Client: How does an antibody grip a site where hydrophobic side chains lie among many charged ones? The target is an ArnR1-like winged helix-turn-helix domain-containing protein from Candidatus Marsarchaeota.

Target: MRDSVLSKLLTTHTTKRYRRSLLEIRMSILQAVYEGAELPTQIMFKANLSWNALQEHLSYLMYLGLVDEKNVRGHKRYTITERALRVLAVYDDLTREILGVDEKNRLL

Starting Fv: VH: EVQLVESGGGLVQPGGSLRLSCAASGYISSSDWIHWVRQAPGKGLEWIGGIDPSSGDTIFSPKFKGRFTISADTSKNTAYLQMNSLRAEDTAVYYCARRDAGFAFAYWGQGTLVTVSS VL: DIQMTQSPSSLSASVGDRVTITCRASSSISRLYLHWYQQKPGKAPKLLIYSSDRLQSGVPSRFSGSRSGTDFTLTISSLQPEDFATYYCQQSANGYTFGQGTKVEIK

Predicted starting complex, target first:
């Protein structure tokens, strides 16, 4: 039993105003890595994610062939694949078509 | 911090062969592809091809496929451009480059001159 | 192959001028695949802008890029003495293709 009034208020408020969709979260990770965020801490900062959330999403993105993991001098580094760049390009075009935004209004 | 150094340029006769080296040092982003770009005197930039040293996979501009080959030695952090059946129009400065964010060429060597002349 | 056509081939301008260089791809490409480089005589090219409008680290804010229809544009808002160089666009959507270059000279 953990459902205090505070817990309910935070959950309701968060899901109502600030919750990103799964698509938005995963696209923000791809965007961050595309922009040069290679370390988990850099990706966390750019994509506004906790460590645990990032690890879960990275696992699925690697499974989907959108992100590669490499060991560089004993540290894990992340890059996007060619397939992921195509996904980013399609997403950018789609949002411009549907939302009517210009270049300064980048999706992520 | 990231450095790319080309070497192996020089004077060569038409029909000859030459191997260029691109030695990488310093930390580079996790994109490992090394590309070759050339520039004839007074002319623009022309992409030749690239290699992923970890897999050995290559990609080539259709113009150069068959005459030029690209290889790498990961133990030396070096890529090679083997040029065969050289012609006068292959006279150029040859650069190596590495891609980064947006798959743009963010790191360049200073180039090595190849002159094909009898 | 995707061909890249730049215009103008050369231009003369004074310090302080606004300079605009245009690049057009022979096939429609995503703005994420268009990049701009600066090259000074005897030097390697230097990346200025990637993905149409993203400034490379260390590049002054007077440089900007945009897309309008099928045209990509590099703009220098107030030309400085160190900006006299040749500028190249490049696509990375299908292989890599550079435009023919635009030489910017001081008037």
């Amino acid at each position: 039993m953990r459902d205090s009034v505070l817990s309910k208020l935070l959950t309701t408020h968060t899901t109502k105003r600030y919750r990103r969709s799964l698509l938005e979260i995963r696209m923000s990770i791809l965007q961050a890595v595309y922009e040069g965020a290679e370390l988990p801490t850099q990706i966390m900062f750019k994509a506004n994610l906790s460590w645990n959330a990032l690890q879960e999403h990275l696992s699925y993105l690697m499974y989907l062939g959108l992100v590669d993991e490499k060991n560089v001098r004993g540290h894990k580094r992340y890059t996007i694949t060619e397939r992921a760049l195509r996904v980013l390009a399609v997403y950018d075009d789609l949002t411009r078509e549907i939302l009517g935004v210009d270049e300064k209004n980048r999706l992520l | 911090e990231v450095q790319l150094v080309e070497s192996g340029g020089g004077l060569v006769q038409p029909g000859g062969s030459l191997r260029l080296s691109c030695a990488a040092s310093g930390y580079i982003s996790s994109s490992d592809w090394i590309h070759w770009v050339r520039q004839a005197p007074g002319k623009g930039l022309e992409w030749i091809g690239g290699i992923d040293p970890s897999s050995g996979d290559t990609i080539f501009s259709p113009k150069f496929k068959g005459r030029f080959t690209i290889s790498a030695d990961t133990s030396k952090n070096t890529a090679y451009l083997q040029m065969n059946s050289l012609r006068a129009e292959d006279t150029a400065v040859y650069y190596c480059a590495r891609r980064d964010a947006g798959f743009a060429f963010a790191y360049w060597g200073q180039g090595t001159l190849v002159t094909v002349s009898s | 192959d995707i061909q890249m056509t730049q215009s103008p081939s050369s231009l003369s301008a004074s310090v302080g001028d606004r300079v605009t260089i245009t690049c057009r791809a022979s096939s429609s490409i995503s703005r994420l695949y268009l990049h701009w480089y600066q090259q000074k005589p005897g030097k390697a090219p230097k990346l200025l802008i990637y993905s149409s409008d993203r400034l490379q680290s260390g590049v002054p804010s007077r440089f900007s890029g945009s897309r309008s229809g099928t045209d990509f544009t590099l703009t220098i808002s107030s030309l400085q003495p160190e900006d006299f160089a040749t500028y190249y666009c490049q696509q990375s959507a299908n292989g890599y293709t550079f435009g023919q270059g635009t030489k910017v000279e001081i008037k």

Consultant: It has to cover nonpolar surface without stranding charges away from water. All structures and binding effects here are computed predictions, not laboratory measurements. Numbering runs sequentially along each chain; binder residues are marked heavy or light, and the rest are the target's. Each trial is compared with the parent, the best design so far.

Client: What does light serine 51 to threonine do?

Consultant: This CDR-L2 serine hydrogen-bonds to target Tyr34. The modelled interface deteriorates sharply, leaving no reliable pose. The added methyl may lack room.

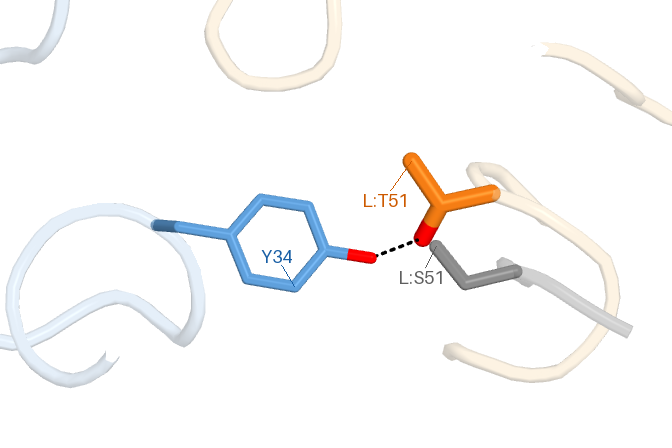
Light serine 51 to threonine beside Tyr34, with the old side chain gray, the new orange and target residues blue. Dashes in these pictures mark polar contacts in a single prediction; the text counts only contacts that most of the models share.

Client: And heavy phenylalanine 103 to methionine?

Consultant: The CDR-H3 ring rests on target Ile80, Glu82 and Leu85. The variant is predicted to bind far more weakly and has no dependable placement. A flexible chain probably cannot replace that broad, rigid face.

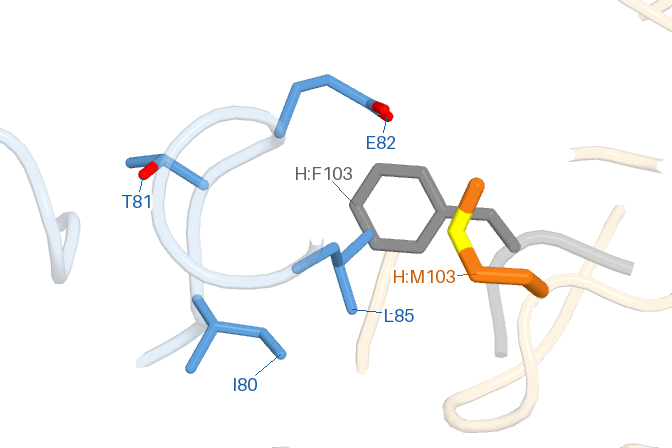
Heavy phenylalanine 103 to methionine, with target Ile80, Glu82 and Leu85.

Client: Light leucine 32 to lysine?

Consultant: From CDR-L1, the leucine contacts target Leu88 and Ala89. Lysine is predicted to diminish binding greatly. No trustworthy complex emerges, plausibly because a charge lands on nonpolar surface.

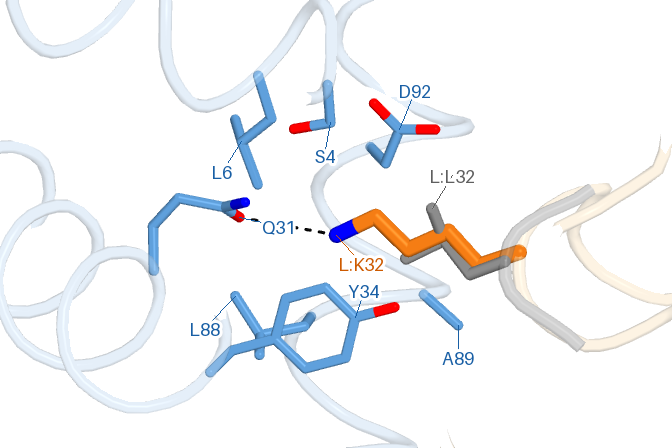
Light leucine 32 to lysine, with target Tyr34, Leu88 and Ala89.

Client: What about light serine 51 to asparagine?

Consultant: This again replaces the hydroxyl bonded to target Tyr34. The design is much less likely to bind, by the model, and its position is uncertain. Asparagine can hydrogen-bond too, so size may be the obstacle.

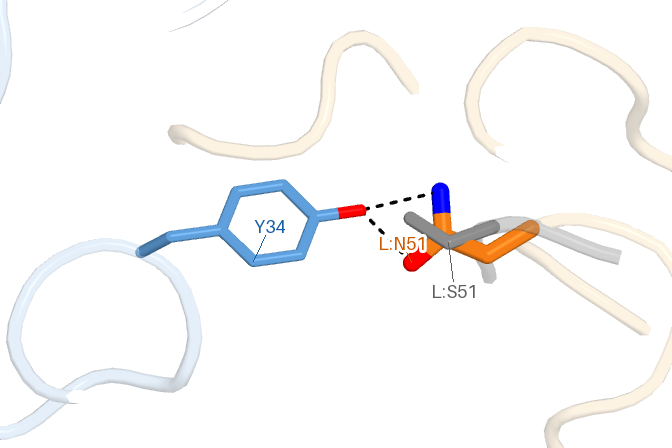
Light serine 51 to asparagine, beside target Tyr34.

Client: Heavy glycine 102 to arginine?

Consultant: This CDR-H3 glycine only grazes target Tyr34. The modelled interface deteriorates severely. With no credible pose to inspect, crowding or a distorted loop are only guesses.

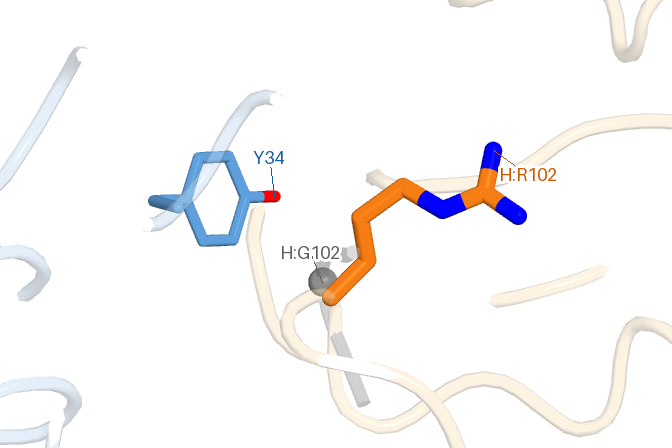
Heavy glycine 102 to arginine, beside target Tyr34.

Client: How does light arginine 31 to tyrosine fare?

Consultant: The CDR-L1 arginine forms a salt bridge with target Asp92 and lies against Arg96, despite their like charges. Predicted binding is far weaker, with no settled pose. The salt bridge probably outweighs that repulsion.

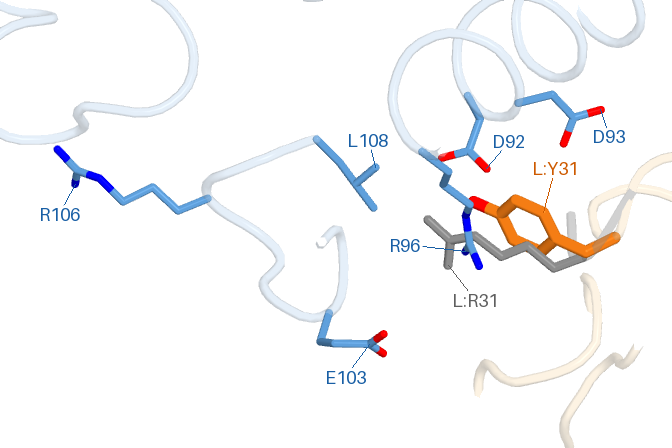
Light arginine 31 to tyrosine, with target Asp92 and Arg96.

Client: Light serine 51 to glycine?

Consultant: That removes the side chain bonded to target Tyr34. The modelled interface improves, and this becomes the parent. Glycine scarcely meets Tyr34, but neighbouring light Tyr50 now packs against it. Since threonine and asparagine fare badly, space seems worth more here than a hydrogen bond.

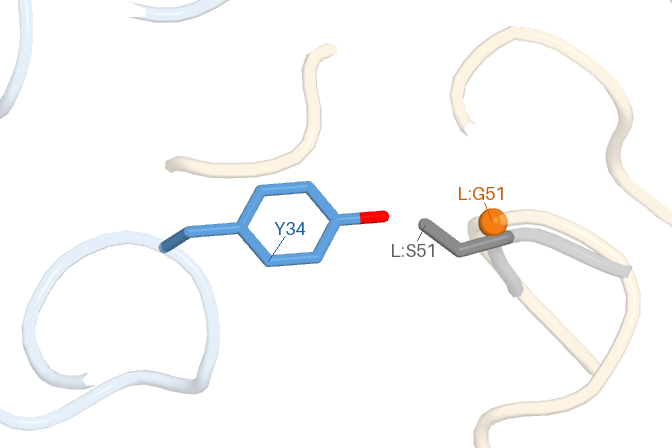
Light serine 51 to glycine, beside target Tyr34.

Client: And light serine 30 to valine?

Consultant: This CDR-L1 serine sits against target Ala89. The substitution is predicted to diminish binding. Valine meets target Arg86 instead, and the pose shifts: heavy Tyr27 and heavy Ser30 gain hydrogen bonds to target Glu38. Packing is lost between heavy Tyr27 and Val72, heavy Phe103 and Glu82, and light Arg31 and Arg96, apparently a poor trade.

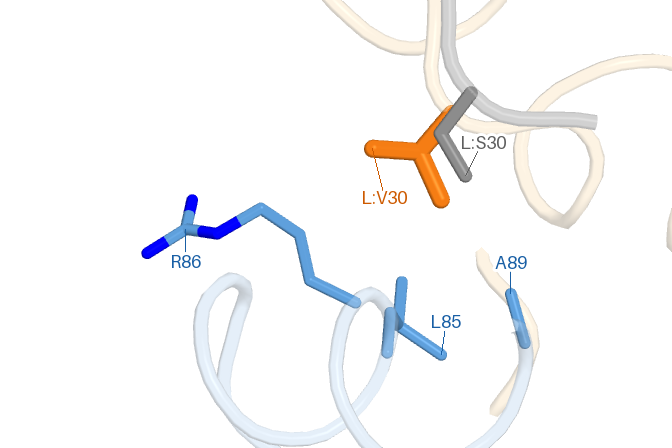
Light serine 30 to valine near target Arg86 and Ala89, with the old binder laid onto the new pose.

Client: Light glycine 51 to leucine?

Consultant: The glycine just brushes target Tyr34. With leucine, the design is far less likely to bind, by the model, and cannot be placed reliably. Every residue tried here that is larger than serine fares badly, suggesting a tight space.

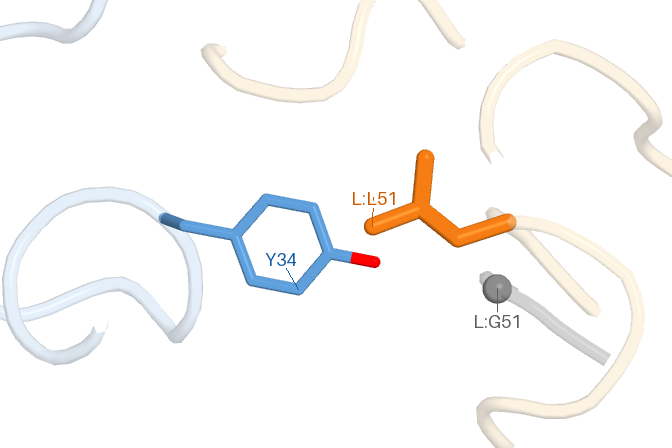
Light glycine 51 to leucine, beside target Tyr34.

Client: What happens with heavy aspartate 32 to glutamate?

Consultant: The CDR-H1 aspartate makes a salt bridge with target Lys70. Predicted binding is essentially unchanged, so the parent stays. Glutamate keeps the bridge, which seems to tolerate either length.

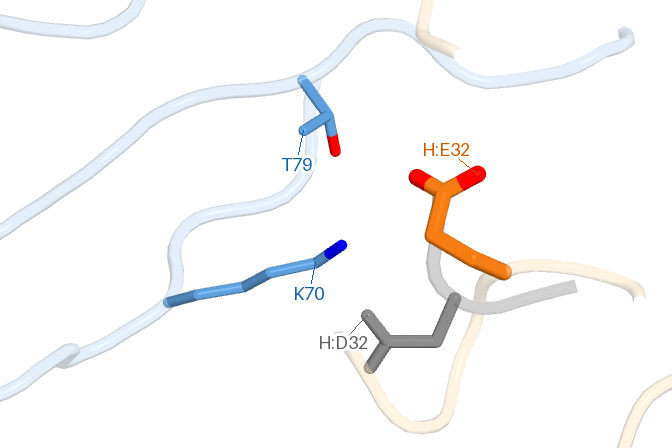
Heavy aspartate 32 to glutamate, with target Lys70 and Thr79.

Client: Light tyrosine 33 to histidine?

Consultant: This CDR-L1 ring covers target Leu85 and Ala89. The modelled interface deteriorates drastically, and no convincing arrangement remains. Histidine may be too small and polar for that patch.

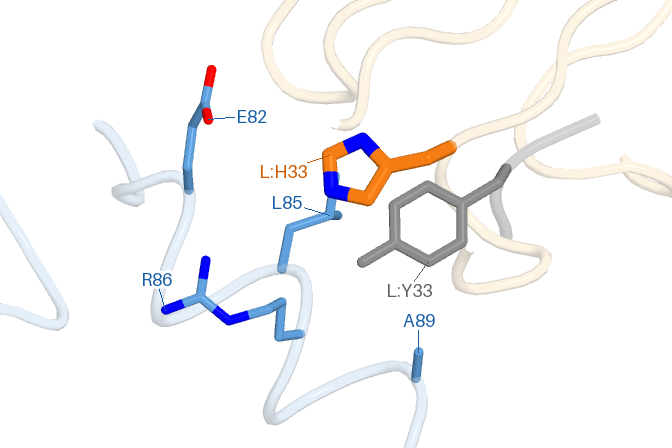
Light tyrosine 33 to histidine, with target Leu85 and Ala89.

Client: What does light leucine 32 to lysine do in the current parent?

Consultant: Here the leucine touches target Tyr34 as well as Leu88 and Ala89. Once more the variant is predicted to bind much more weakly, without a clear pose. The repeat supports a need for nonpolar character.

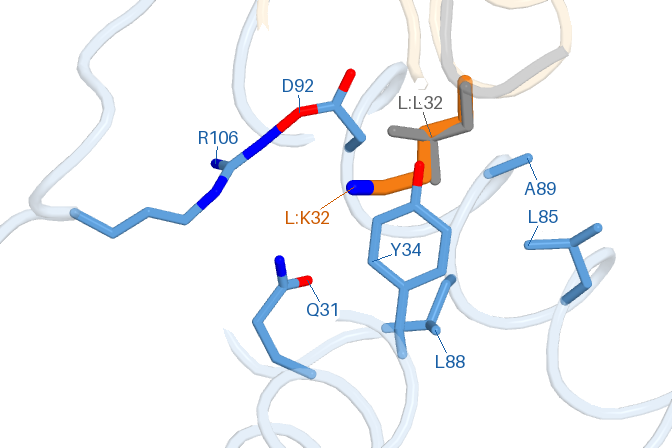
Light leucine 32 to lysine, with target Tyr34, Leu85, Leu88 and Ala89.

Client: Light aspartate 53 to glycine?

Consultant: This CDR-L2 aspartate pairs with target Arg106 in the starting design but has no consistent partner in the parent. The modelled interface holds level, and the substitution is not kept. Glycine also lacks a partner, while light Arg67 comes near the like-charged target Arg96. The aspartate seems dispensable.

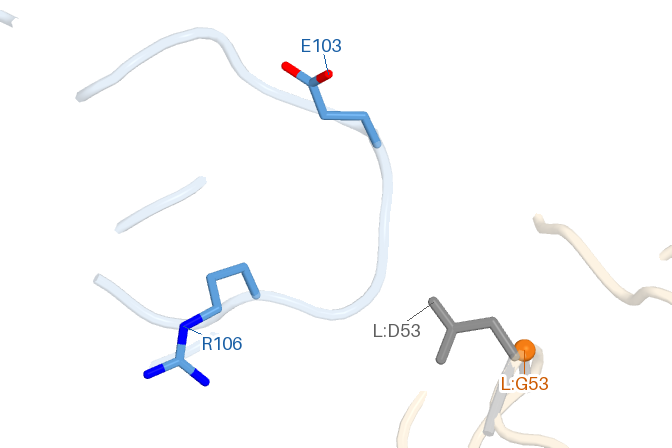
Light aspartate 53 to glycine, with target Glu103 and Arg106.

Client: Heavy serine 31 to asparagine?

Consultant: The serine, in CDR-H1, makes no lasting target contact. The design is about as likely to bind, by the model, so the parent stands. Asparagine finds no steady partner either, which probably explains it.

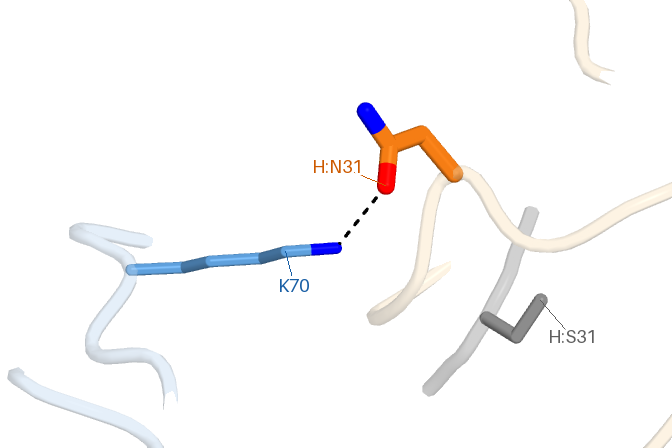
Heavy serine 31 to asparagine near target Lys70, with the old binder laid onto the new pose.

Client: How about light arginine 54 to lysine?

Consultant: This CDR-L2 arginine leans on target Glu35 and forms a salt bridge with it. Lysine is predicted to boost binding and is carried forward. It packs against both Tyr34 and Glu35, without the bridge. Its slimmer tip may fit better beside the ring.

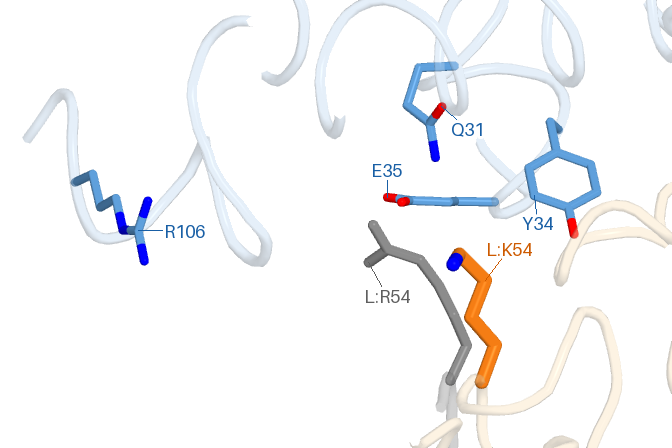
Light arginine 54 to lysine, with target Tyr34, Glu35 and Arg106.

Client: Heavy alanine 101 to valine?

Consultant: In the parent, this CDR-H3 alanine only skims target Val33, Tyr34 and Ile80. The variant is predicted to bind more tightly and becomes the parent. Valine and light Tyr50 both gain packing against target Glu35. Heavy Gly102 forms a backbone-to-backbone hydrogen bond with Tyr34, and light Leu32 gains a backbone hydrogen bond to that residue too. The branched side chain may help seat the loops.

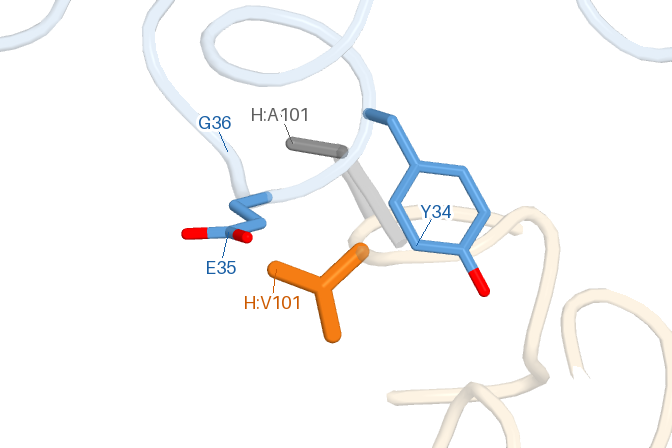
Heavy alanine 101 to valine near target Tyr34, Glu35 and Gly36, with the old binder laid onto the new pose.

Client: Which design is best overall?

Consultant: The one combining light serine 51 to glycine, light arginine 54 to lysine and heavy alanine 101 to valine. It is predicted to bind far more tightly than the start, with a confidently modelled interface.

Final Fv: VH: EVQLVESGGGLVQPGGSLRLSCAASGYISSSDWIHWVRQAPGKGLEWIGGIDPSSGDTIFSPKFKGRFTISADTSKNTAYLQMNSLRAEDTAVYYCARRDVGFAFAYWGQGTLVTVSS VL: DIQMTQSPSSLSASVGDRVTITCRASSSISRLYLHWYQQKPGKAPKLLIYGSDKLQSGVPSRFSGSRSGTDFTLTISSLQPEDFATYYCQQSANGYTFGQGTKVEIK

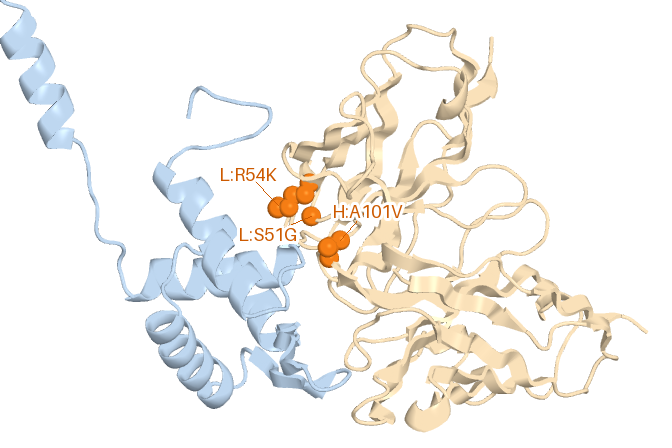
The final complex, with the target pale blue, the binder pale orange and side chains that differ from the start as orange spheres.

Client: So what does this target want from a binder?

Consultant: The predictions favor a close fit around target Tyr34 and Glu35: glycine at light 51, lysine at light 54 and valine at heavy 101, supported by light Tyr50 and the backbone of heavy Gly102. Over target Ile80, Leu85, Leu88 and Ala89, they favor aromatic rings at heavy 103 and light 33, and nonpolar leucine at light 32. Salt bridges join light Arg31 to Asp92 and heavy Arg99 to Glu82, and heavy Tyr27 meets Arg73 and Arg77, though no trial varies those two heavy residues.

They disfavor bulk at light 51, arginine at heavy 102, valine at light 30, lysine or histidine on the hydrophobic patch, and giving up the ring at heavy 103 or the positive charge facing target Asp92.